# Substitutions in a minibinder against a Sphingobacterium relaxase domain

The surface covered by the binder is a largely helical patch, bordered by loops, on a relaxase/mobilisation nuclease domain from Sphingobacterium. An 83-residue minibinder meets it with β-strands and neighbouring loops. All structures and outcomes described here are predictions from a structural model and remain unverified by experiment.

Target sequence: MIVKILSSAKSFGGVRYNTDKIQQDKGELVKAANFGALGAMTSLRPSDYINYLELQTSASKKIKNPQFHVAISCKGRSHSKEELTEIAEKWLKGMGYENQPYLLIFHKDTKNNHIHIVSTRVGRDGEKNQR

Starting binder sequence: DEIVFRNPDASPEELFRKVLSAMRAEGRRDAPAAIPILSESRARSLSRRFRSARDSPEFRVFKIALARSDDTAVLLVRVRFRN

Folding the sequences together gives this model.
Amino acid sequence: MIVKILSSAKSFGGVRYNTDKIQQDKGELVKAANFGALGAMTSLRPSDYINYLELQTSASKKIKNPQFHVAISCKGRSHSKEELTEIAEKWLKGMGYENQPYLLIFHKDTKNNHIHIVSTRVGRDGEKNQR
Amino acid sequence: DEIVFRNPDASPEELFRKVLSAMRAEGRRDAPAAIPILSESRARSLSRRFRSARDSPEFRVFKIALARSDDTAVLLVRVRFRN
Repeated sequence: MIVKILSSAKSFGGVRYNTDKIQQDKGELVKAANFGALGAMTSLRPSDYINYLELQTSASKKIKNPQFHVAISCKGRSHSKEELTEIAEKWLKGMGYENQPYLLIFHKDTKNNHIHIVSTRVGRDGEKNQR
Repeated sequence: DEIVFRNPDASPEELFRKVLSAMRAEGRRDAPAAIPILSESRARSLSRRFRSARDSPEFRVFKIALARSDDTAVLLVRVRFRN
């Protein structure tokens, strides 16, 4: 099991990257957590998630690279989509992101199953999420 | 933390005032919100009302965006209350 925290970024380009994989039938959105009222909607566009992440990020003026983008990979197909989802959620809780808005995207486009996380480093109160 | 309004009969002005009141009741001077609105046309009207009010002496609006799906919408708004 390998966890890669990708370089932080000013924009939430990880949302578009991962939704493009979905459109190519190379991935699946398995969870959108803590997006408030958006979570009850169907057929959301990538920009809807980006707008929510930007809304929360606007609570801080000092965090310049708010994107939190993580890839969690297993060896081959040793873990299912459901197992990787559970692992990602437990990992996020340990990192203090349980209540942050986040997307989980399962990828099947390589020989190794992996799951991507996209979230913001900015808390609802404008403080940086420390982990 | 989310403010939810599901009144289908409220005018855009009534919704606007209820949303502001609920955001102020949350107790934060700088209050982000994601607000479900039952129809796209009402969400557009509410969005327009927030835009027209952004120079208000009571508050300032920093972000307005609209998420739309089928027959529903969610207005994304951030408001900072003056004083």

On the target, Ala37, Leu38, Met41, Tyr52 and Leu55 offer nonpolar surface, accompanied by the polar Asn51 and Ser58 and the charged Arg45, Glu54, Lys61 and Arg124. Each candidate carries one binder substitution and is compared with the template, the best design up to that point.

## 1. R78Q

The binder's Arg78, on the third strand, rests against target Ser58 and hydrogen-bonds to its side chain and backbone. Next to the template, the R78Q variant is predicted to bind far worse. The model finds no reliable placement for this candidate. Glutamine is shorter and uncharged, and probably cannot reproduce arginine's hydrogen bonds.

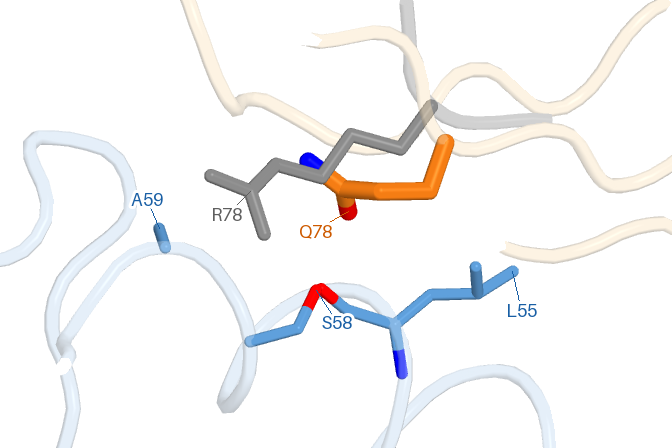
R78Q near target Leu55, Ser58 and Ala59, with the old side chain in gray, the new one in orange and target residues in blue. Dashes in these pictures mark polar contacts in a single prediction; the text counts only contacts that most of the models share.

## 2. F62L

Phe62, on the binder's second strand, has no persistent contact with the target. The model reports essentially unaltered binding for F62L. Leucine also stays clear, which may explain the indifference, and the template keeps phenylalanine.

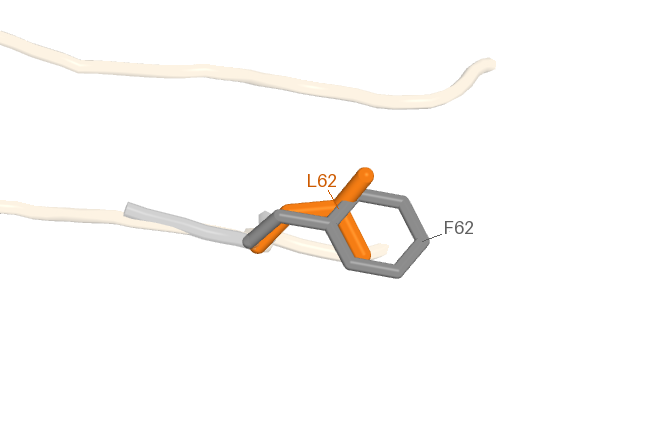
F62L, with no target residue near enough to draw.

## 3. A33W

Ala33, on the binder's first strand, only grazes target Leu55. With A33W, the computed outcome is no appreciable change. Tryptophan likewise just brushes Leu55, while binder Leu76 loses its contact with that residue. The extra bulk apparently finds no useful surface to bury.

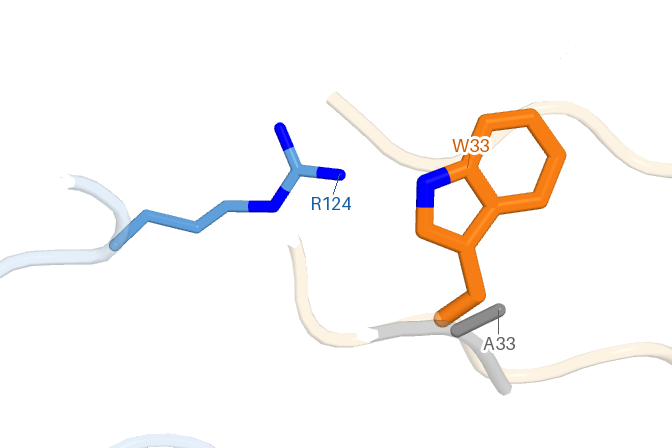
A33W beside target Arg124.

## 4. I37L

The binder's Ile37, also on the first strand, makes no lasting target contact. Once I37L is made, the binder is expected to grip about as tightly as the template. Leucine remains out of contact too, so this conservative exchange probably leaves the interface alone.

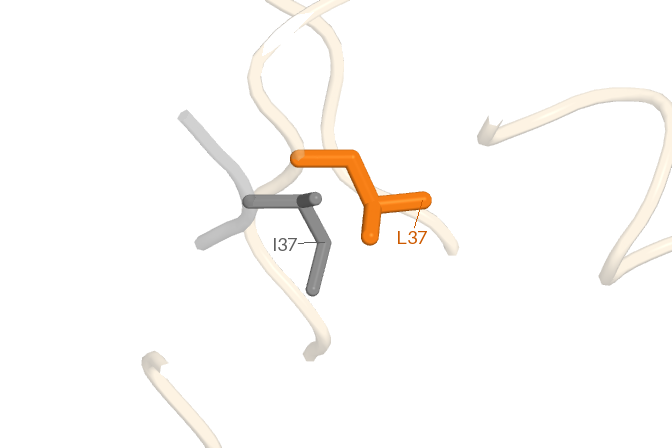
I37L, with no target residue within drawing range.

## 5. L76F

Leu76, on the binder's third strand, lies against target Asn51, Tyr52 and Leu55. The L76F variant is predicted to bind better than the template. Phenylalanine keeps Tyr52 and Leu55 and trades Asn51 for Ala37 and Leu38, suggesting that its ring fills this hydrophobic patch more completely.

Binder Arg78 gains a hydrogen bond to the Leu55 backbone and contact with Ala59, although binder Pro36, Ser69 and Val74 lose some packing. This candidate becomes the template.

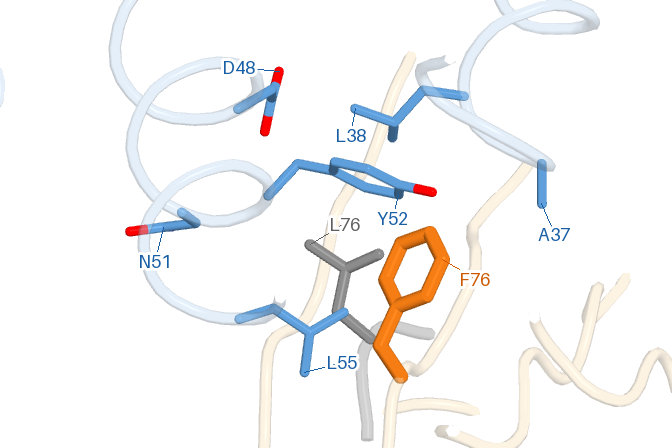
L76F among target Ala37, Leu38, Asp48, Asn51, Tyr52 and Leu55.

## 6. F62L

In the template containing Phe76, binder Phe62 leans on target Ser58. The model reports improved binding for F62L. Leucine makes only glancing contact with Ser58, and binder Arg78 now packs against that serine. The smaller residue may leave room for the arginine, a benefit absent in candidate 2, where Phe62 was clear of the target. Leu62 is carried forward with Phe76.

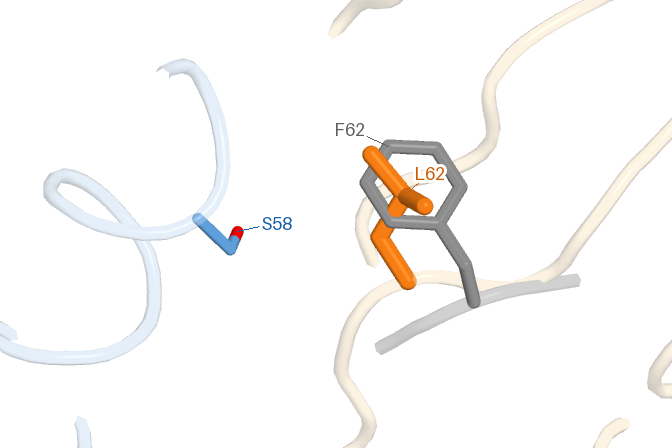
F62L next to target Ser58.

## 7. P32R

Pro32, in a binder loop, sits against target Leu55. With P32R, the computed outcome is a large decline in binding. Arginine hydrogen-bonds to target Tyr52 but approaches the similarly charged Arg124. The contacts of binder Glu2 with Gly36 and binder Ala65 with Asn51 disappear, as does the hydrogen bond from Arg78 to Ser58. In this template, the new bond seems not to compensate for the disturbance.

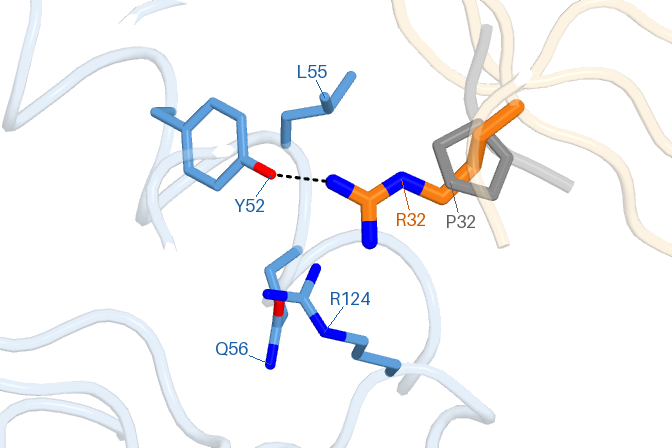
P32R near target Tyr52, Leu55, Gln56 and Arg124.

## 8. E2S

The binder's N-terminal loop places Glu2 against target Gly36, with hydrogen bonds to Tyr52 and the Ala37 backbone. Once E2S is made, the binder is expected to grip far more loosely than the template. No dependable binding arrangement emerges. Serine is probably too short to bridge these partners, and it lacks the carboxylate that accepts hydrogen bonds so well.

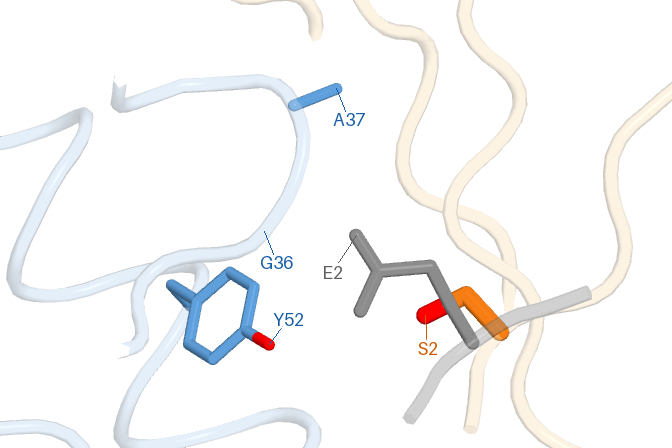
E2S beside target Gly36, Ala37 and Tyr52.

## 9. R68N

Arg68, on the binder's second strand, lies close to another positive residue, target Arg45. Relative to the template, the R68N variant is predicted to bind far worse, and the model cannot dock it with confidence. The contacts do not explain this, since removing a repulsion would ordinarily help. Arg68 may instead support the binder's local structure.

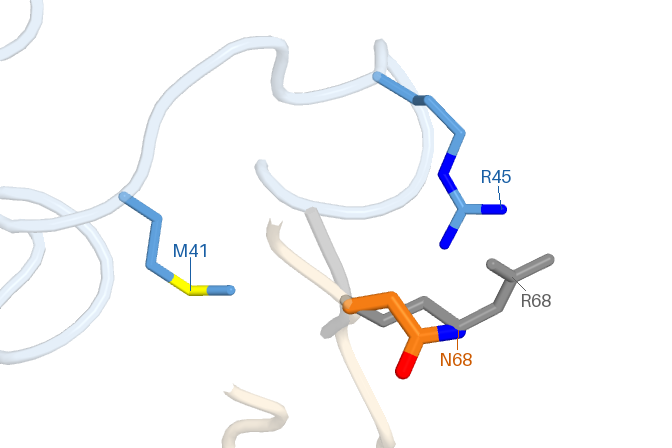
R68N laid onto the earlier design's pose, near target Met41 and Arg45.

## 10. K63L

Lys63, on the binder's second strand, lies along target Glu54 and Leu55 and forms a salt bridge with Glu54. The model reports severely impaired binding for K63L. Leucine retains only the Leu55 contact, the binder shifts, and its Glu2 no longer rests on target Gly36. Lysine probably holds the strand in register by combining a nonpolar stem with a charged tip.

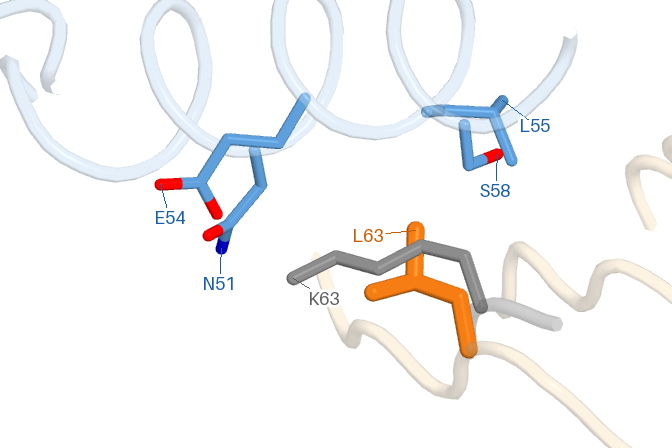
K63L near target Asn51, Glu54, Leu55 and Ser58.

## 11. R80E

Arg80, on the binder's third strand, touches target Lys61 despite their shared positive charge. With R80E, the computed outcome is little change in binding. Glutamate scarcely reaches Lys61 and forms no salt bridge, while binder Arg60 now lies near that lysine. One unfavourable pairing may simply replace another, and Arg80 stays in the template.

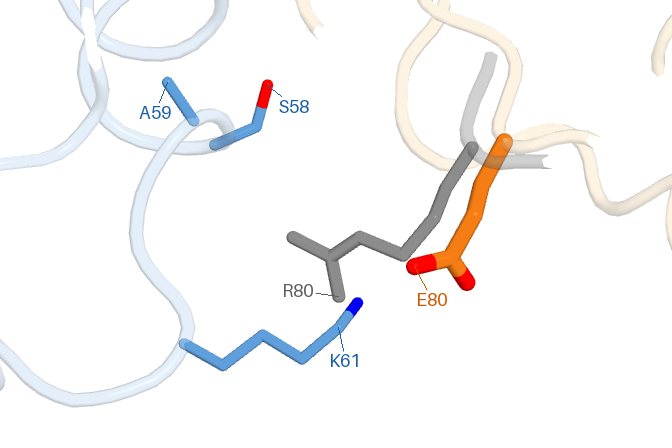
R80E near target Ser58, Ala59 and Lys61.

## 12. R78Q

Binder Arg78 now contacts target Ser58 and Ala59, hydrogen-bonding to Ser58 and the Leu55 backbone. Once R78Q is made, the binder is expected to grip far more loosely than the template. As in candidate 1, no credible placement results. Phe76 and Leu62 apparently cannot make up for losing the arginine's reach and hydrogen bonds.

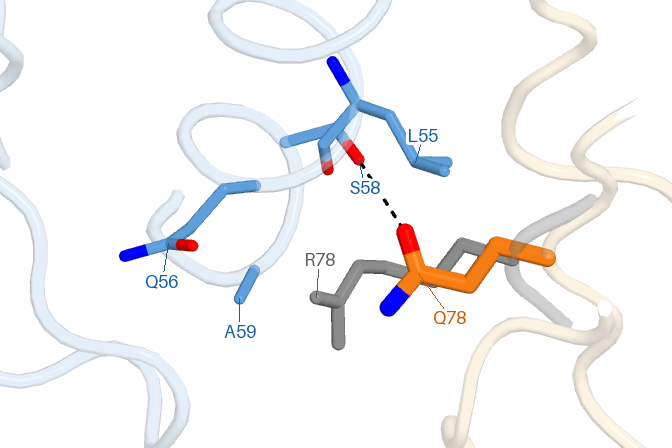
R78Q beside target Leu55, Gln56, Ser58 and Ala59.

## 13. R80N

Binder Arg80 still lies against the positively charged target Lys61. The R80N variant is predicted to bind about as well as the template. Asparagine has no sustained target contact. Since neither reversing nor removing the charge has much effect, this position probably contributes little overall.

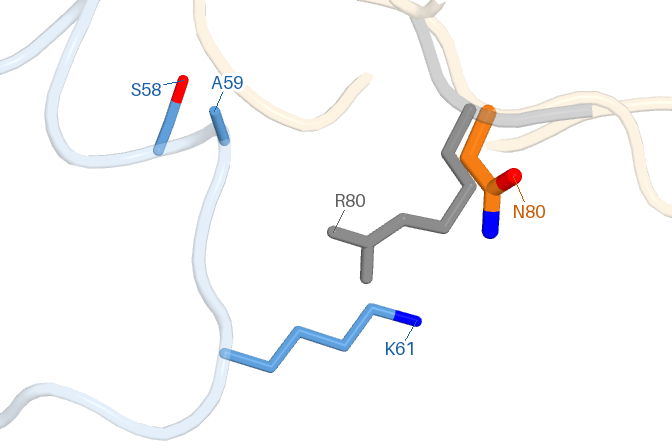
R80N near target Ser58, Ala59 and Lys61.

## 14. A65F

Ala65, on the binder's second strand, touches only target Asn51. The model reports improved binding for A65F. Phenylalanine keeps that contact and extends to Tyr52 and Leu55, while binder Lys63 gains packing and a hydrogen bond with Asn51. The ring likely covers helical surface that alanine leaves open, alongside the area occupied by binder Phe76. Phe65 joins Leu62 and Phe76 in the template.

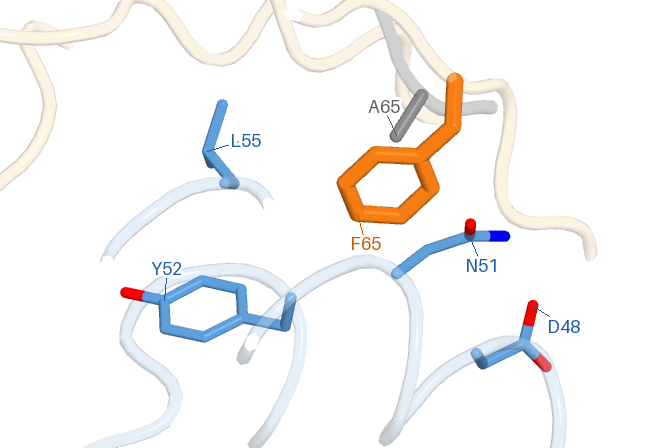
A65F among target Asp48, Asn51, Tyr52 and Leu55.

## 15. P32R

With Phe65 in place, binder Pro32 still rests on target Leu55. The computed outcome of P32R is no appreciable change in binding. Arginine hydrogen-bonds to target Tyr52 and Gln56, again near Arg124. Binder Arg78 gives up its hydrogen bond to Ser58 and gains bonds to the Gln56 and Arg124 backbones. Binder Glu2 loses contact with Gly36, and Phe76 with Leu55.

The additional bonds, perhaps aided by Phe65, may offset a disturbance that proved costly in candidate 7. The template retains proline.

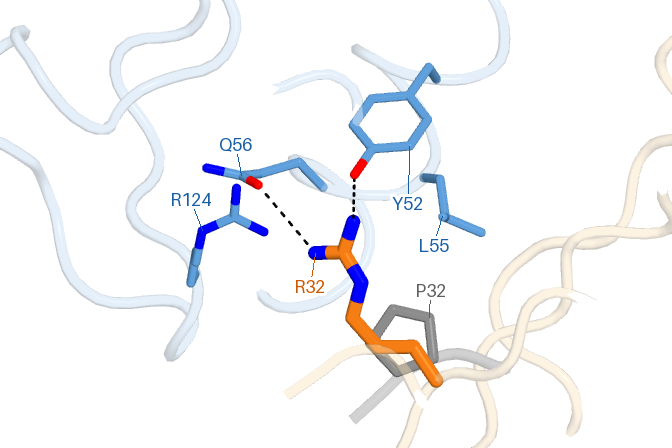
P32R beside target Tyr52, Leu55, Gln56 and Arg124.

## 16. D30T

Asp30, in a binder loop, has no regular target contact. Once D30T is made, the binder is expected to grip about as tightly as the template. Threonine just skims target Ala59, probably too lightly to matter, and is not adopted.

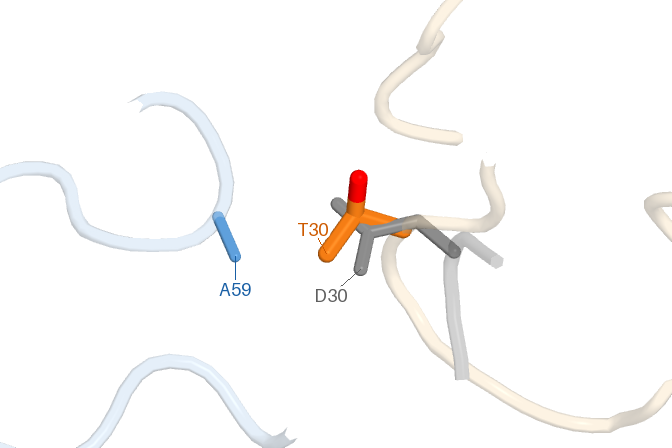
D30T near target Ala59.

## The final design and the preferences of the target

The best design overall is candidate 14, which carries F62L/A65F/L76F. It is predicted to bind far better than the starting binder, with a confidently modelled interface.

Final binder sequence: DEIVFRNPDASPEELFRKVLSAMRAEGRRDAPAAIPILSESRARSLSRRFRSARDSPEFRVLKIFLARSDDTAVLFVRVRFRN

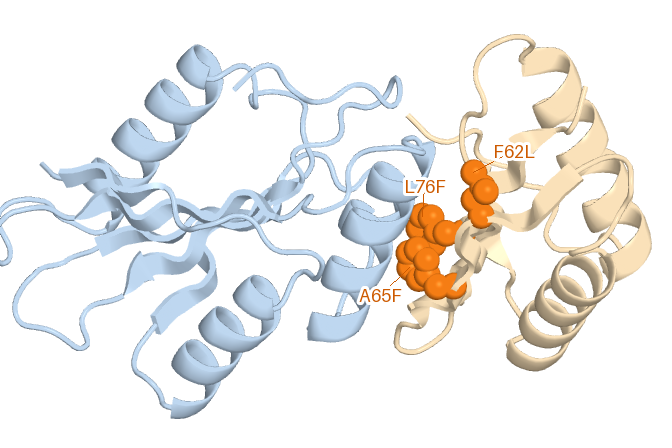
The whole final complex, with the target in pale blue, the binder in pale orange and the side chains that differ from the start as orange spheres.

The predictions favour a hydrophobic centre, with phenylalanines at binder positions 65 and 76 covering target Tyr52 and Leu55, and Phe76 also reaching Ala37 and Leu38. Once Phe76 is present, they prefer leucine to phenylalanine at position 62, beside target Ser58.

Around this centre, they favour long, charged binder side chains: Glu2 for Tyr52 and the Ala37 backbone, Lys63 for Glu54 and Asn51, and Arg78 for Ser58 and the Leu55 backbone. Binder Arg68 is also best retained, although its contacts do not show why.

The changes tested at binder positions 30, 33, 37 and 80 offer no predicted gain. The model argues against shortening and neutralising the charged residues at positions 2, 63, 68 and 78, and against replacing Pro32 with arginine, which is neutral at best and can be very costly.